# A nanobody against a Cytophagales ester cyclase

The starting design is a 120-residue nanobody, modelled with all three CDR loops against an ester cyclase from Cytophagales. Nothing here has been measured: every structure and every effect on binding comes from prediction.

Target, possibly one domain of the protein: MSQLKKNKAFIIEYFNALSGQEKTREKLEKYCADPRLINYVMFIDSVFPKYEVYVEELLAEDDKVIVRVRFRGMHEGELMGFPPTHKWVEYPFVVRYQIMNNKIVHSWVIADNLVLAEAVGMKGIPPKTKI

Starting nanobody: EVQLVESGGGLVQPGGSLRLSCAASGFTRKYYVQAWFRQAPGKEREFVAESFGGGNTAYGASVVGRFTMSRDDSKNTVYLQMNSLRAEDTAVYYCAARRPGFFGDAEDYWGQGTLVTVSS

This is the structural model for those sequences.
């Protein structure tokens, strides 16, 4: 199996292991060596407990995998000072993973902050959205 | 105008301690992910610590167990307590902040840095 196929399968396995499940540090450390990614995933899980993530498309080249993802979660926690709305939120995002030694070592995420803000009842758009 | 200003850097002996502060003006810090980075001469910038608030703090592998980050959102300030300092901790230390929904190389604001030198 090519390394590109192995990297794709690894990312699919990672998403399958976490989607709809509690995001514990132990579970995340099986796939991730990047403490920033672990902290981010656990934070989002505190806002949307057991959130679901669905791979819609993925591409691999070299040691990188780019994934188009559909997020689905119930807004049950506080997000940056905004109380929970108790509504389902669906939100697309794109993430690029870098994989070394069968671990995610770096990630880069771009998401539409307008969609996130509207979904969780935030008024006012964060001023920096980068493409 | 948004500003982040680090303070508390200086010369310290190996095994010593320093506490860095980062004061913010021009924005409400509590709505941002707060972070510390460092850069030694000739090296790439290295992640040190970040906090989403609510006790969710991550540390870089080279500093975990020795450094502690804290936030005082009422004072618009973050702190980095650095214990058991080593020569390899010598660097310029930067505080940073970013909005949620971005990750990796996406810090919105950076301070100018404070120099920490660990030397006997």
């Amino acid at each position: 199996m090519s390394q590109l196929k192995k990297n794709k399968a690894f990312i699919i396995e990672y998403f399958n292991a976490l989607s709809g499940q509690e995001k514990t540090r132990e579970k995340l450390e099986k796939y991730c060596a990047d403490p920033r990614l672990i902290n981010y995933v656990m934070f989002i899980d505190s806002v949307f407990p057991k959130y679901e993530v669905y791979v819609e498309e993925l591409l691999a080249e070299d040691d990188k995998v780019i994934v188009r993802v559909r997020f689905r979660g119930m807004h049950e926690g506080e997000l940056m000072g905004f109380p929970p709305t108790h509504k389902w939120v669906e939100y697309p995002f794109v993430v690029r993973y870098q994989i070394m030694n069968n671990k995610i070592v770096h990630s880069w995420v771009i998401a539409d902050n307008l969609v996130l803000a509207e979904a969780v009842g935030m008024k006012g758009i964060p001023p920096k959205t980068k493409i | 105008e948004v500003q982040l200003v680090e303070s508390g850097g200086g010369l310290v002996q190996p095994g010593g301690s320093l506490r860095l502060s980062c004061a913010a003006s021009g924005f409400t810090r509590k709505y941002y992910v707060q972070a510390w980075f460092r850069q030694a001469p000739g090296k790439e910038r290295e992640f040190v610590a970040e906090s989403f608030g609510g006790g969710n703090t991550a540390y870089g592998a080279s500093v975990v167990g020795r450094f502690t980050m804290s936030r005082d959102d009422s004072k618009n300030t973050v702190y980095l307590q650095m214990n058991s300092l080593r020569a390899e901790d010598t660097a310029v230390y930067y505080c940073a902040a970013r909005r949620p929904g971005f990750f990796g190389d996406a810090e919105d604001y950076w301070g100018q840095g404070t120099l920490v030198t660990v030397s006997s």

Residues are numbered sequentially along each chain, without an antibody numbering scheme. The binder's CDR2 lies along a target helix, with Phe52 against target Asn39, Tyr40 and Phe43. Binder Glu50 and Glu107 form salt bridges with target Arg36. In CDR3, Phe103 sits between that helix and a strand, bonding backbone to backbone with target Val109. CDR1's Tyr31 rests on the target loop at Met80 and Gly81.

Each step makes replacements in the template, the best binder up to that point, and is judged against it.

## The edges of the interface

Step 1. Is the variant with p.Asn56His, p.Thr57Arg and p.Arg98Asn worse at binding than the template?

Prediction: Yes, far worse. In the template, binder Asn56 leans on target Phe43, Thr57 grazes target Asn39, and Arg98 sits near the similarly charged target Arg36. Removing that repulsion might seem helpful, but the variant has no reliable placement, so its contacts cannot explain the loss.

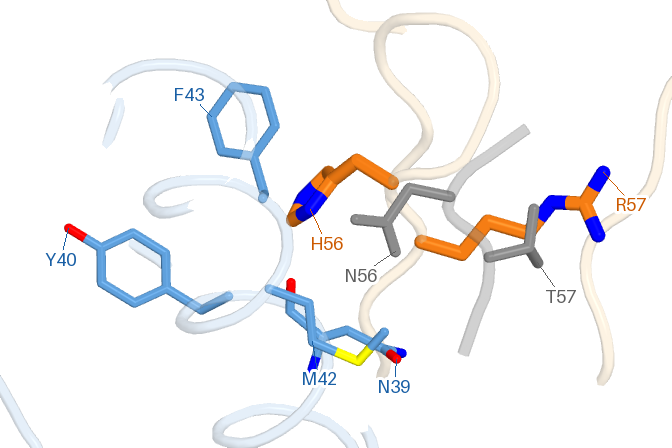
p.Asn56His and p.Thr57Arg near target Asn39, Tyr40, Met42 and Phe43, with old side chains gray, new ones orange and target residues blue. Only one of the repeated predictions is pictured each time, with dashes for its possible hydrogen bonds; some don't hold up in repeat predictions, and the text doesn't count them.

Step 2. Hypothetically, would p.Gly104Asp and p.Tyr109Asp make binding worse or better?

Prediction: Neither; it is about the same. Binder position 109 trades a faint touch on target Lys128 for a salt bridge with target Lys130, while Asp104 only brushes target Val109. The binder moves, adding contacts with target Phe43 and Met80 but losing Phe103's backbone bond. Gains and losses may cancel, and the template stays.

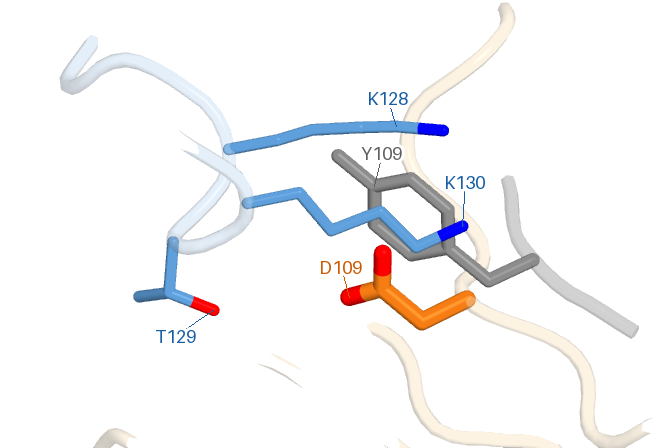
p.Tyr109Asp beside target Lys128, Thr129 and Lys130.

Step 3. How do p.Arg99Asn and p.Phe102Pro look for binding?

Prediction: Poor; binding deteriorates. Binder position 99 leaves target Pro126 and Pro127 for Met80, and Pro102 meets target Leu116, where Phe102 skimmed target Val109, Ile110 and Asn113. Binder Phe103 loses both its packing and its backbone bond with target Val109. Proline restricts the backbone and may pull the loop off the strand.

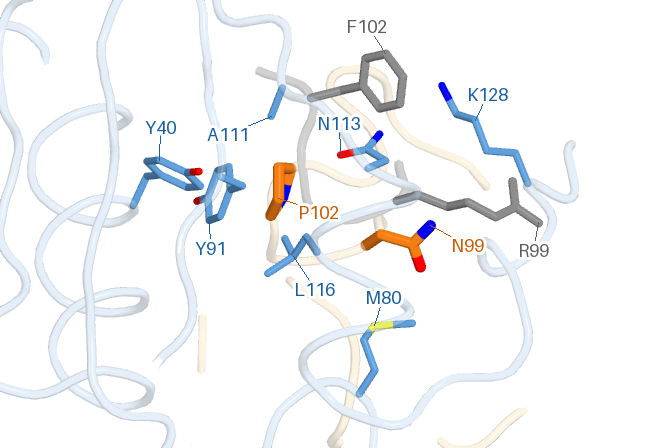
p.Phe102Pro and p.Arg99Asn with target Met80, Ala111, Asn113, Leu116 and Lys128.

Step 4. How do p.Lys30Ile, p.Ala58Val and p.Tyr59Asp change affinity for the target?

Prediction: They probably lower it. Binder Val58 keeps target Asn39 but loses target Pro35, while Ile30 and Asp59 make only glancing contacts. The binder resettles, and Glu50 no longer lies snugly against target Arg36. A new backbone bond from binder Gly101 to target Ala111 apparently does not compensate.

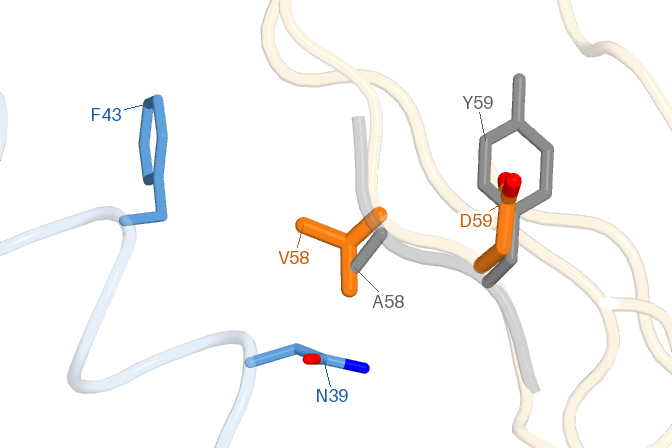
p.Ala58Val and p.Tyr59Asp near target Asn39 and Phe43, with the old binder laid onto the new pose.

## The loops around the target helix

Step 5. What do p.Tyr32Phe, p.Arg99Val and p.Pro100Phe do to binding?

Prediction: They impair it severely. In the template, binder Pro100 rests on target Met80, Tyr32 grazes it, and Arg99 lies against target Pro126 and Pro127. No dependable complex emerges for the variant. Exchanging a rigid proline for a bulky ring could reshape CDR3, though any of the replacements may be responsible.

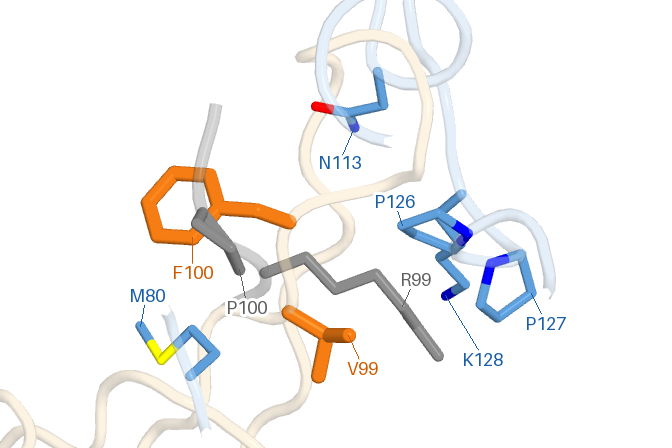
p.Pro100Phe and p.Arg99Val near target Met80, Pro126 and Pro127, with the variant laid onto the template's pose.

Step 6. What happens to binding with p.Ala58His, p.Phe102Trp and p.Gly104Glu?

Prediction: It likely falls sharply, and the binder's position becomes uncertain. Binder Ala58 sits against target Pro35 and Asn39 in the template, while Phe102 and Gly104 skim the target strand. Every replacement adds bulk, so crowding is plausible, although Asp104 is accommodated in step 2.

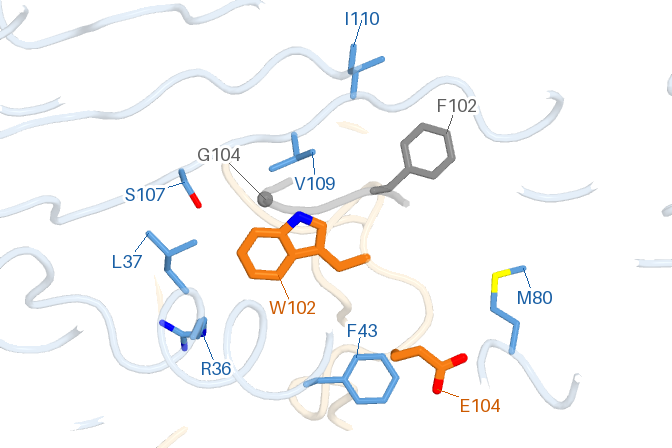
p.Phe102Trp and p.Gly104Glu with target Arg36, Ser107, Val109 and Ile110.

Step 7. Does the variant with p.Phe52Gly and p.Thr57Val bind worse than the template?

Prediction: Yes, much worse, with no convincing fit. Glycine removes the binder ring that covers target Asn39, Tyr40 and Phe43, probably leaving an aromatic patch exposed and CDR2 more flexible. Valine also removes binder Thr57's hydroxyl near target Asn39.

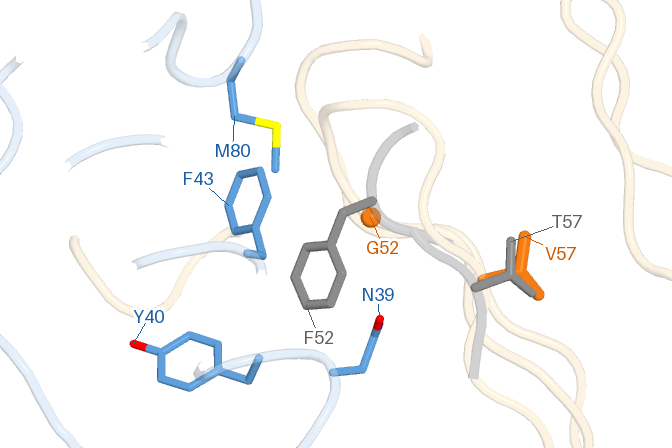
p.Phe52Gly and p.Thr57Val near target Asn39, Tyr40 and Phe43, with the variant laid onto the template's pose.

Step 8. Would p.Arg98Asn and p.Asp105Ser, hypothetically, weaken or strengthen binding?

Prediction: Weaken it greatly. The template's Arg98 is near target Arg36, and its Asp105 lightly touches target Arg36 and His106. As in step 1, a variant carrying Asn98 cannot be placed with confidence. Arg98 may support the shape of CDR3 despite its charge, but it is never replaced alone.

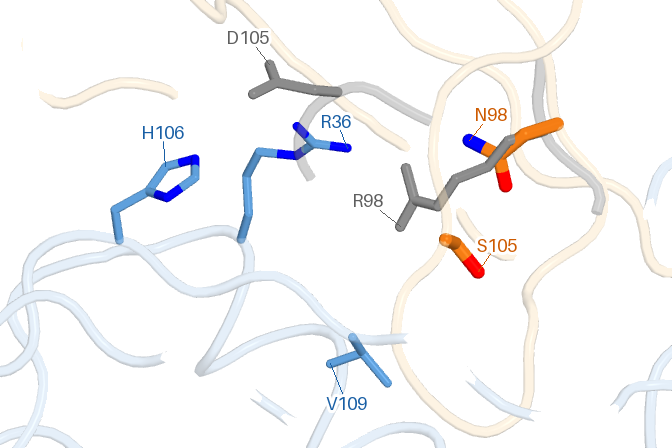
p.Asp105Ser and p.Arg98Asn near target Arg36, His106 and Val109, with the variant laid onto the template's pose.

## Between helix and strand

Step 9. How does binding look with p.Gly101Gln and p.Phe103Leu?

Prediction: Very promising: binding improves greatly, and this variant becomes the template. Binder Gln101 lies against target Ala111 and Leu116, where glycine offered only faint contact with Ala111 and Asn113. Leu103 gives up target Ser107 but keeps Arg36, Leu37, Tyr40 and Val109, backbone bond included. Binder Phe102 now nestles against target Ile110, and Tyr31 reaches target Phe82. Leucine may fit this largely nonpolar hollow more comfortably while glutamine covers neighbouring surface; their contributions cannot be separated.

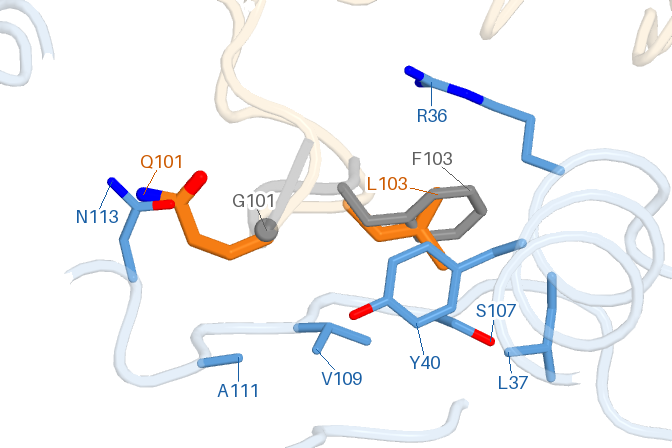
p.Phe103Leu and p.Gly101Gln with target Arg36, Leu37, Tyr40, Val109 and Ala111.

Step 10. What effect do p.Lys30Tyr, p.Phe52Thr and p.Ala58Tyr have on affinity?

Prediction: They probably lower it a great deal, and no trustworthy arrangement remains. The template's Phe52 covers target Tyr40 and Phe43, Ala58 meets target Asn39, and Lys30 brushes target Met80. Threonine offers those rings much less nonpolar surface, while tyrosine may be too large for position 58.

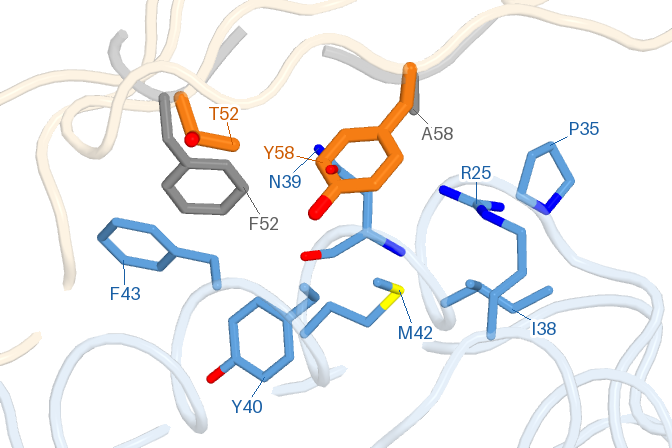
p.Phe52Thr and p.Ala58Tyr near target Pro35, Asn39, Tyr40 and Phe43, with the variant laid onto the template's pose.

Step 11. What do p.Arg99Ile and p.Leu103Phe do to the binding of the nanobody?

Prediction: They impair it greatly. Binder position 99 has no lasting contact before or after. The restored Phe103 abandons leucine's hollow and the bond to target Val109, landing on target Asn113, Leu116 and Met122, with a backbone bond to Asn113. Binder Gln101 and Phe102 lose target Ala111 and Ile110. Phenylalanine occupies the hollow in the starting design, so its displacement probably depends on the surrounding loop, including Ile99 or Gln101.

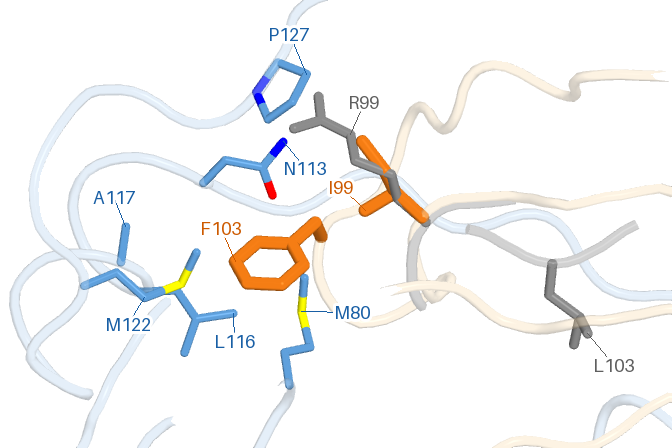
p.Leu103Phe and p.Arg99Ile with target Asn113, Leu116 and Met122, with the old binder laid onto the new pose.

## The Met80 loop and the Arg36 charges

Step 12. What becomes of binding in the variant with p.Tyr31Leu and p.Ala106Leu?

Prediction: It likely drops steeply. Binder Tyr31 rests against target Phe82, whereas Leu31 merely brushes target Ile131. Binder position 106 stays out of steady contact. The nanobody reorients, losing packing against target Arg36, Ile110 and Ala111, although its Tyr32 gains target Phe43 and Met80. The ring at 31 may help set the approach angle.

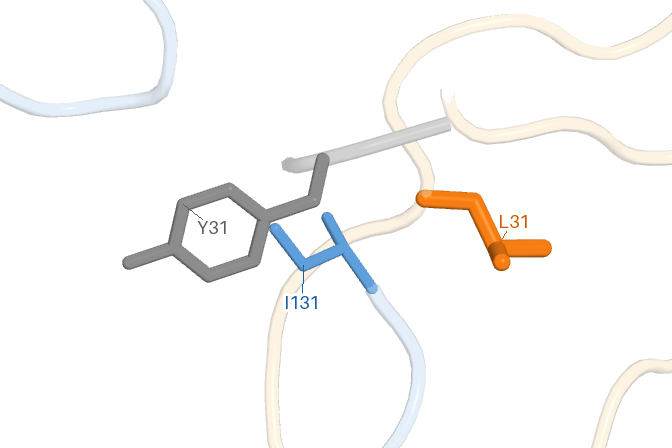
p.Tyr31Leu near target Ile131, with the old binder laid onto the new pose.

Step 13. Is binding worse with p.Glu50Asn and p.Asp108Gly than with the template?

Prediction: Yes, far worse, and the complex is no longer well defined. Binder Glu50 lies along target Arg36 and pairs with its charge; the shorter, neutral asparagine cannot form that salt bridge. Binder Asp108 has no persistent contact in this template, making Glu50 the likelier cause, although glycine could loosen CDR3.

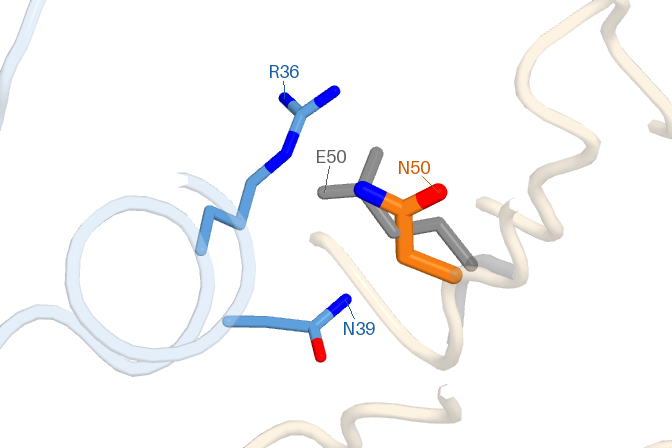
p.Glu50Asn near target Arg36 and Asn39, with the variant laid onto the template's pose.

Step 14. In principle, would p.Tyr32Ala, p.Gly104Ile and p.Glu107Asp make binding worse or better?

Prediction: Much worse. Binder Asp107 keeps the charge but loses the salt bridge with target Arg36, perhaps because it is shorter. Ala32 and Ile104 lose their predecessors' light contacts with target Met80 and with target Arg36, Ser107 and Trp108, respectively. The whole binder shifts and lets go of target Ile110 and Ala111, so reach may be only part of the explanation.

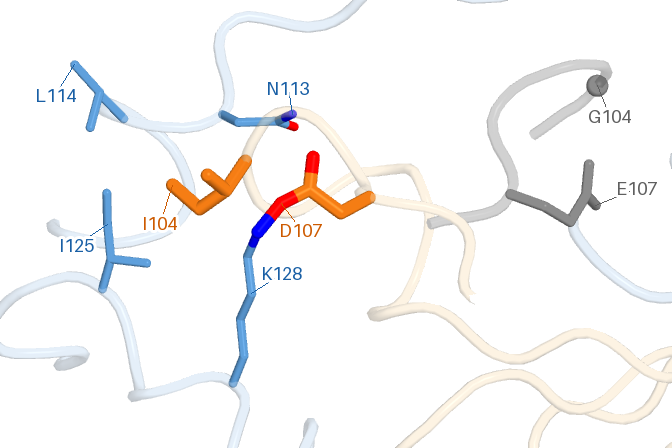
p.Gly104Ile and p.Glu107Asp with target Asn113, Leu114, Ile125 and Lys128, with the old binder laid onto the new pose.

## The Phe43 face and its neighbours

Step 15. How do p.Phe52Ile, p.Asn56Phe and p.Asp108Glu look for binding?

Prediction: Promising: binding improves, and this variant becomes the template. Binder Ile52 keeps target Phe43 and exchanges Tyr40 for Asn39. Where Asn56 offered a hydrogen bond to target Asn39, Phe56 bonds to it through the backbone and spreads its ring over target Met42, Phe43 and Ser46. Binder Thr57 adds a backbone bond to Asn39, Gln101 loses target Ala111, and position 108 remains unengaged. Wider nonpolar cover of the helix plausibly explains the gain, though no replacement is isolated.

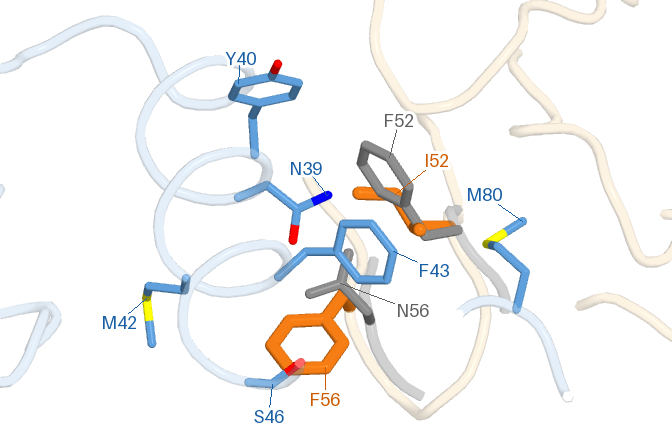
p.Phe52Ile and p.Asn56Phe against target Asn39, Tyr40, Met42, Phe43 and Ser46.

Step 16. How is affinity changed by p.Glu50Leu, p.Ile52Val and p.Phe102Gly?

Prediction: It is probably much lower, with no credible docking arrangement. Leucine cannot reproduce binder Glu50's salt bridge with target Arg36, valine trims the side chain facing target Asn39 and Phe43, and glycine removes the ring against target Ile110. The result echoes step 13, but any of these losses could matter.

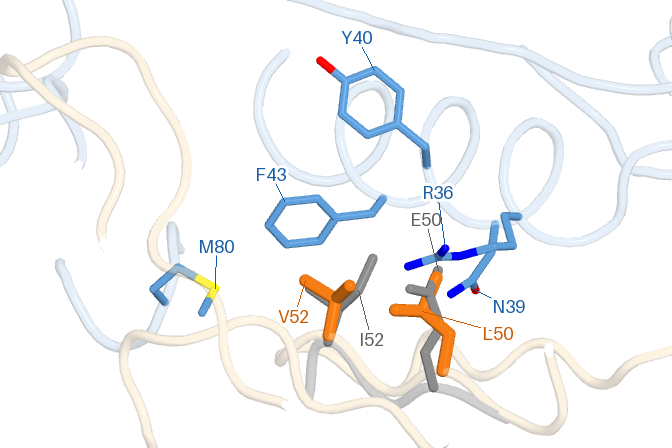
p.Ile52Val and p.Glu50Leu near target Arg36, Asn39 and Phe43, with the variant laid onto the template's pose.

Step 17. What do p.Tyr31Asn and p.Pro100Gly do to binding?

Prediction: They impair it. Binder Tyr31 spans target Met80 and Phe82, but Asn31 keeps only Met80, and Gly100 loses proline's contact with that methionine. The binder slides, with Gln101 finding target Phe43 and the Met80 backbone. These contacts seem not to repay the lost nonpolar surface and loop stiffness.

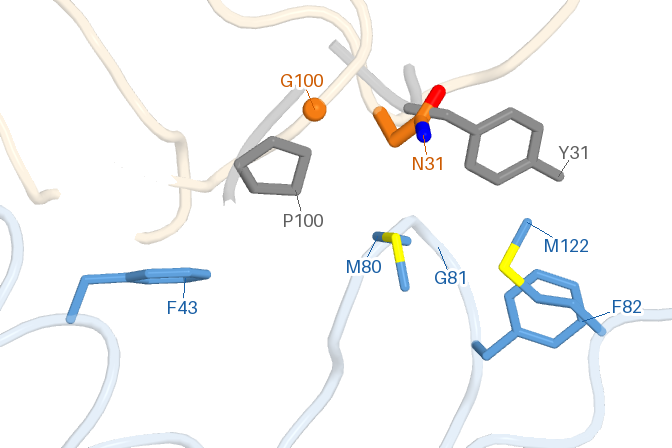
p.Tyr31Asn and p.Pro100Gly near target Phe43, Met80, Gly81 and Phe82.

## What the target wants

The best design overall comes from step 15 and carries p.Phe52Ile, p.Asn56Phe, p.Gly101Gln, p.Phe103Leu and p.Asp108Glu. It is predicted to bind far better than the starting design, with a confidently modelled interface.

Final nanobody: EVQLVESGGGLVQPGGSLRLSCAASGFTRKYYVQAWFRQAPGKEREFVAESIGGGFTAYGASVVGRFTMSRDDSKNTVYLQMNSLRAEDTAVYYCAARRPQFLGDAEEYWGQGTLVTVSS

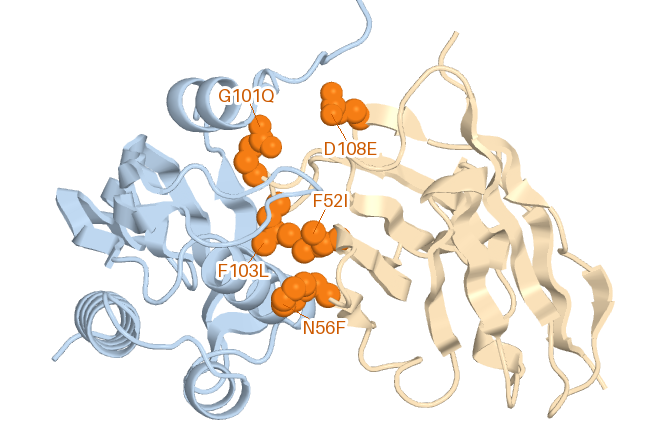
The whole final complex, with the target pale blue, the binder pale orange and side chains that differ from the start as orange spheres.

The predictions favor acidic side chains with enough reach for target Arg36, supplied by binder Glu50 and Glu107. Along the helix, they favor substantial nonpolar groups at binder positions 52 and 56 around target Phe43, backbone bonds from 56 and 57 to target Asn39, and a small residue at 58.

In CDR3, they favor Leu103 among target Leu37, Tyr40 and Val109, with its backbone bonded to the strand. It is accompanied by Phe102 against target Ile110 and by Gln101, whose backbone bonds to target Tyr40 in the final model. The target's Met80 and Phe82 appear to suit an aromatic residue at binder position 31, with Pro100 alongside.

Because replacements always come in groups, the cautions are inferences. The predictions disfavor neutralizing binder Glu50, shortening Glu107, going smaller than isoleucine at 52, enlarging Ala58, and giving up Tyr31, Arg98 or Pro100. They also suggest avoiding changes that buy peripheral contacts at the cost of the binder's seat between helix and strand.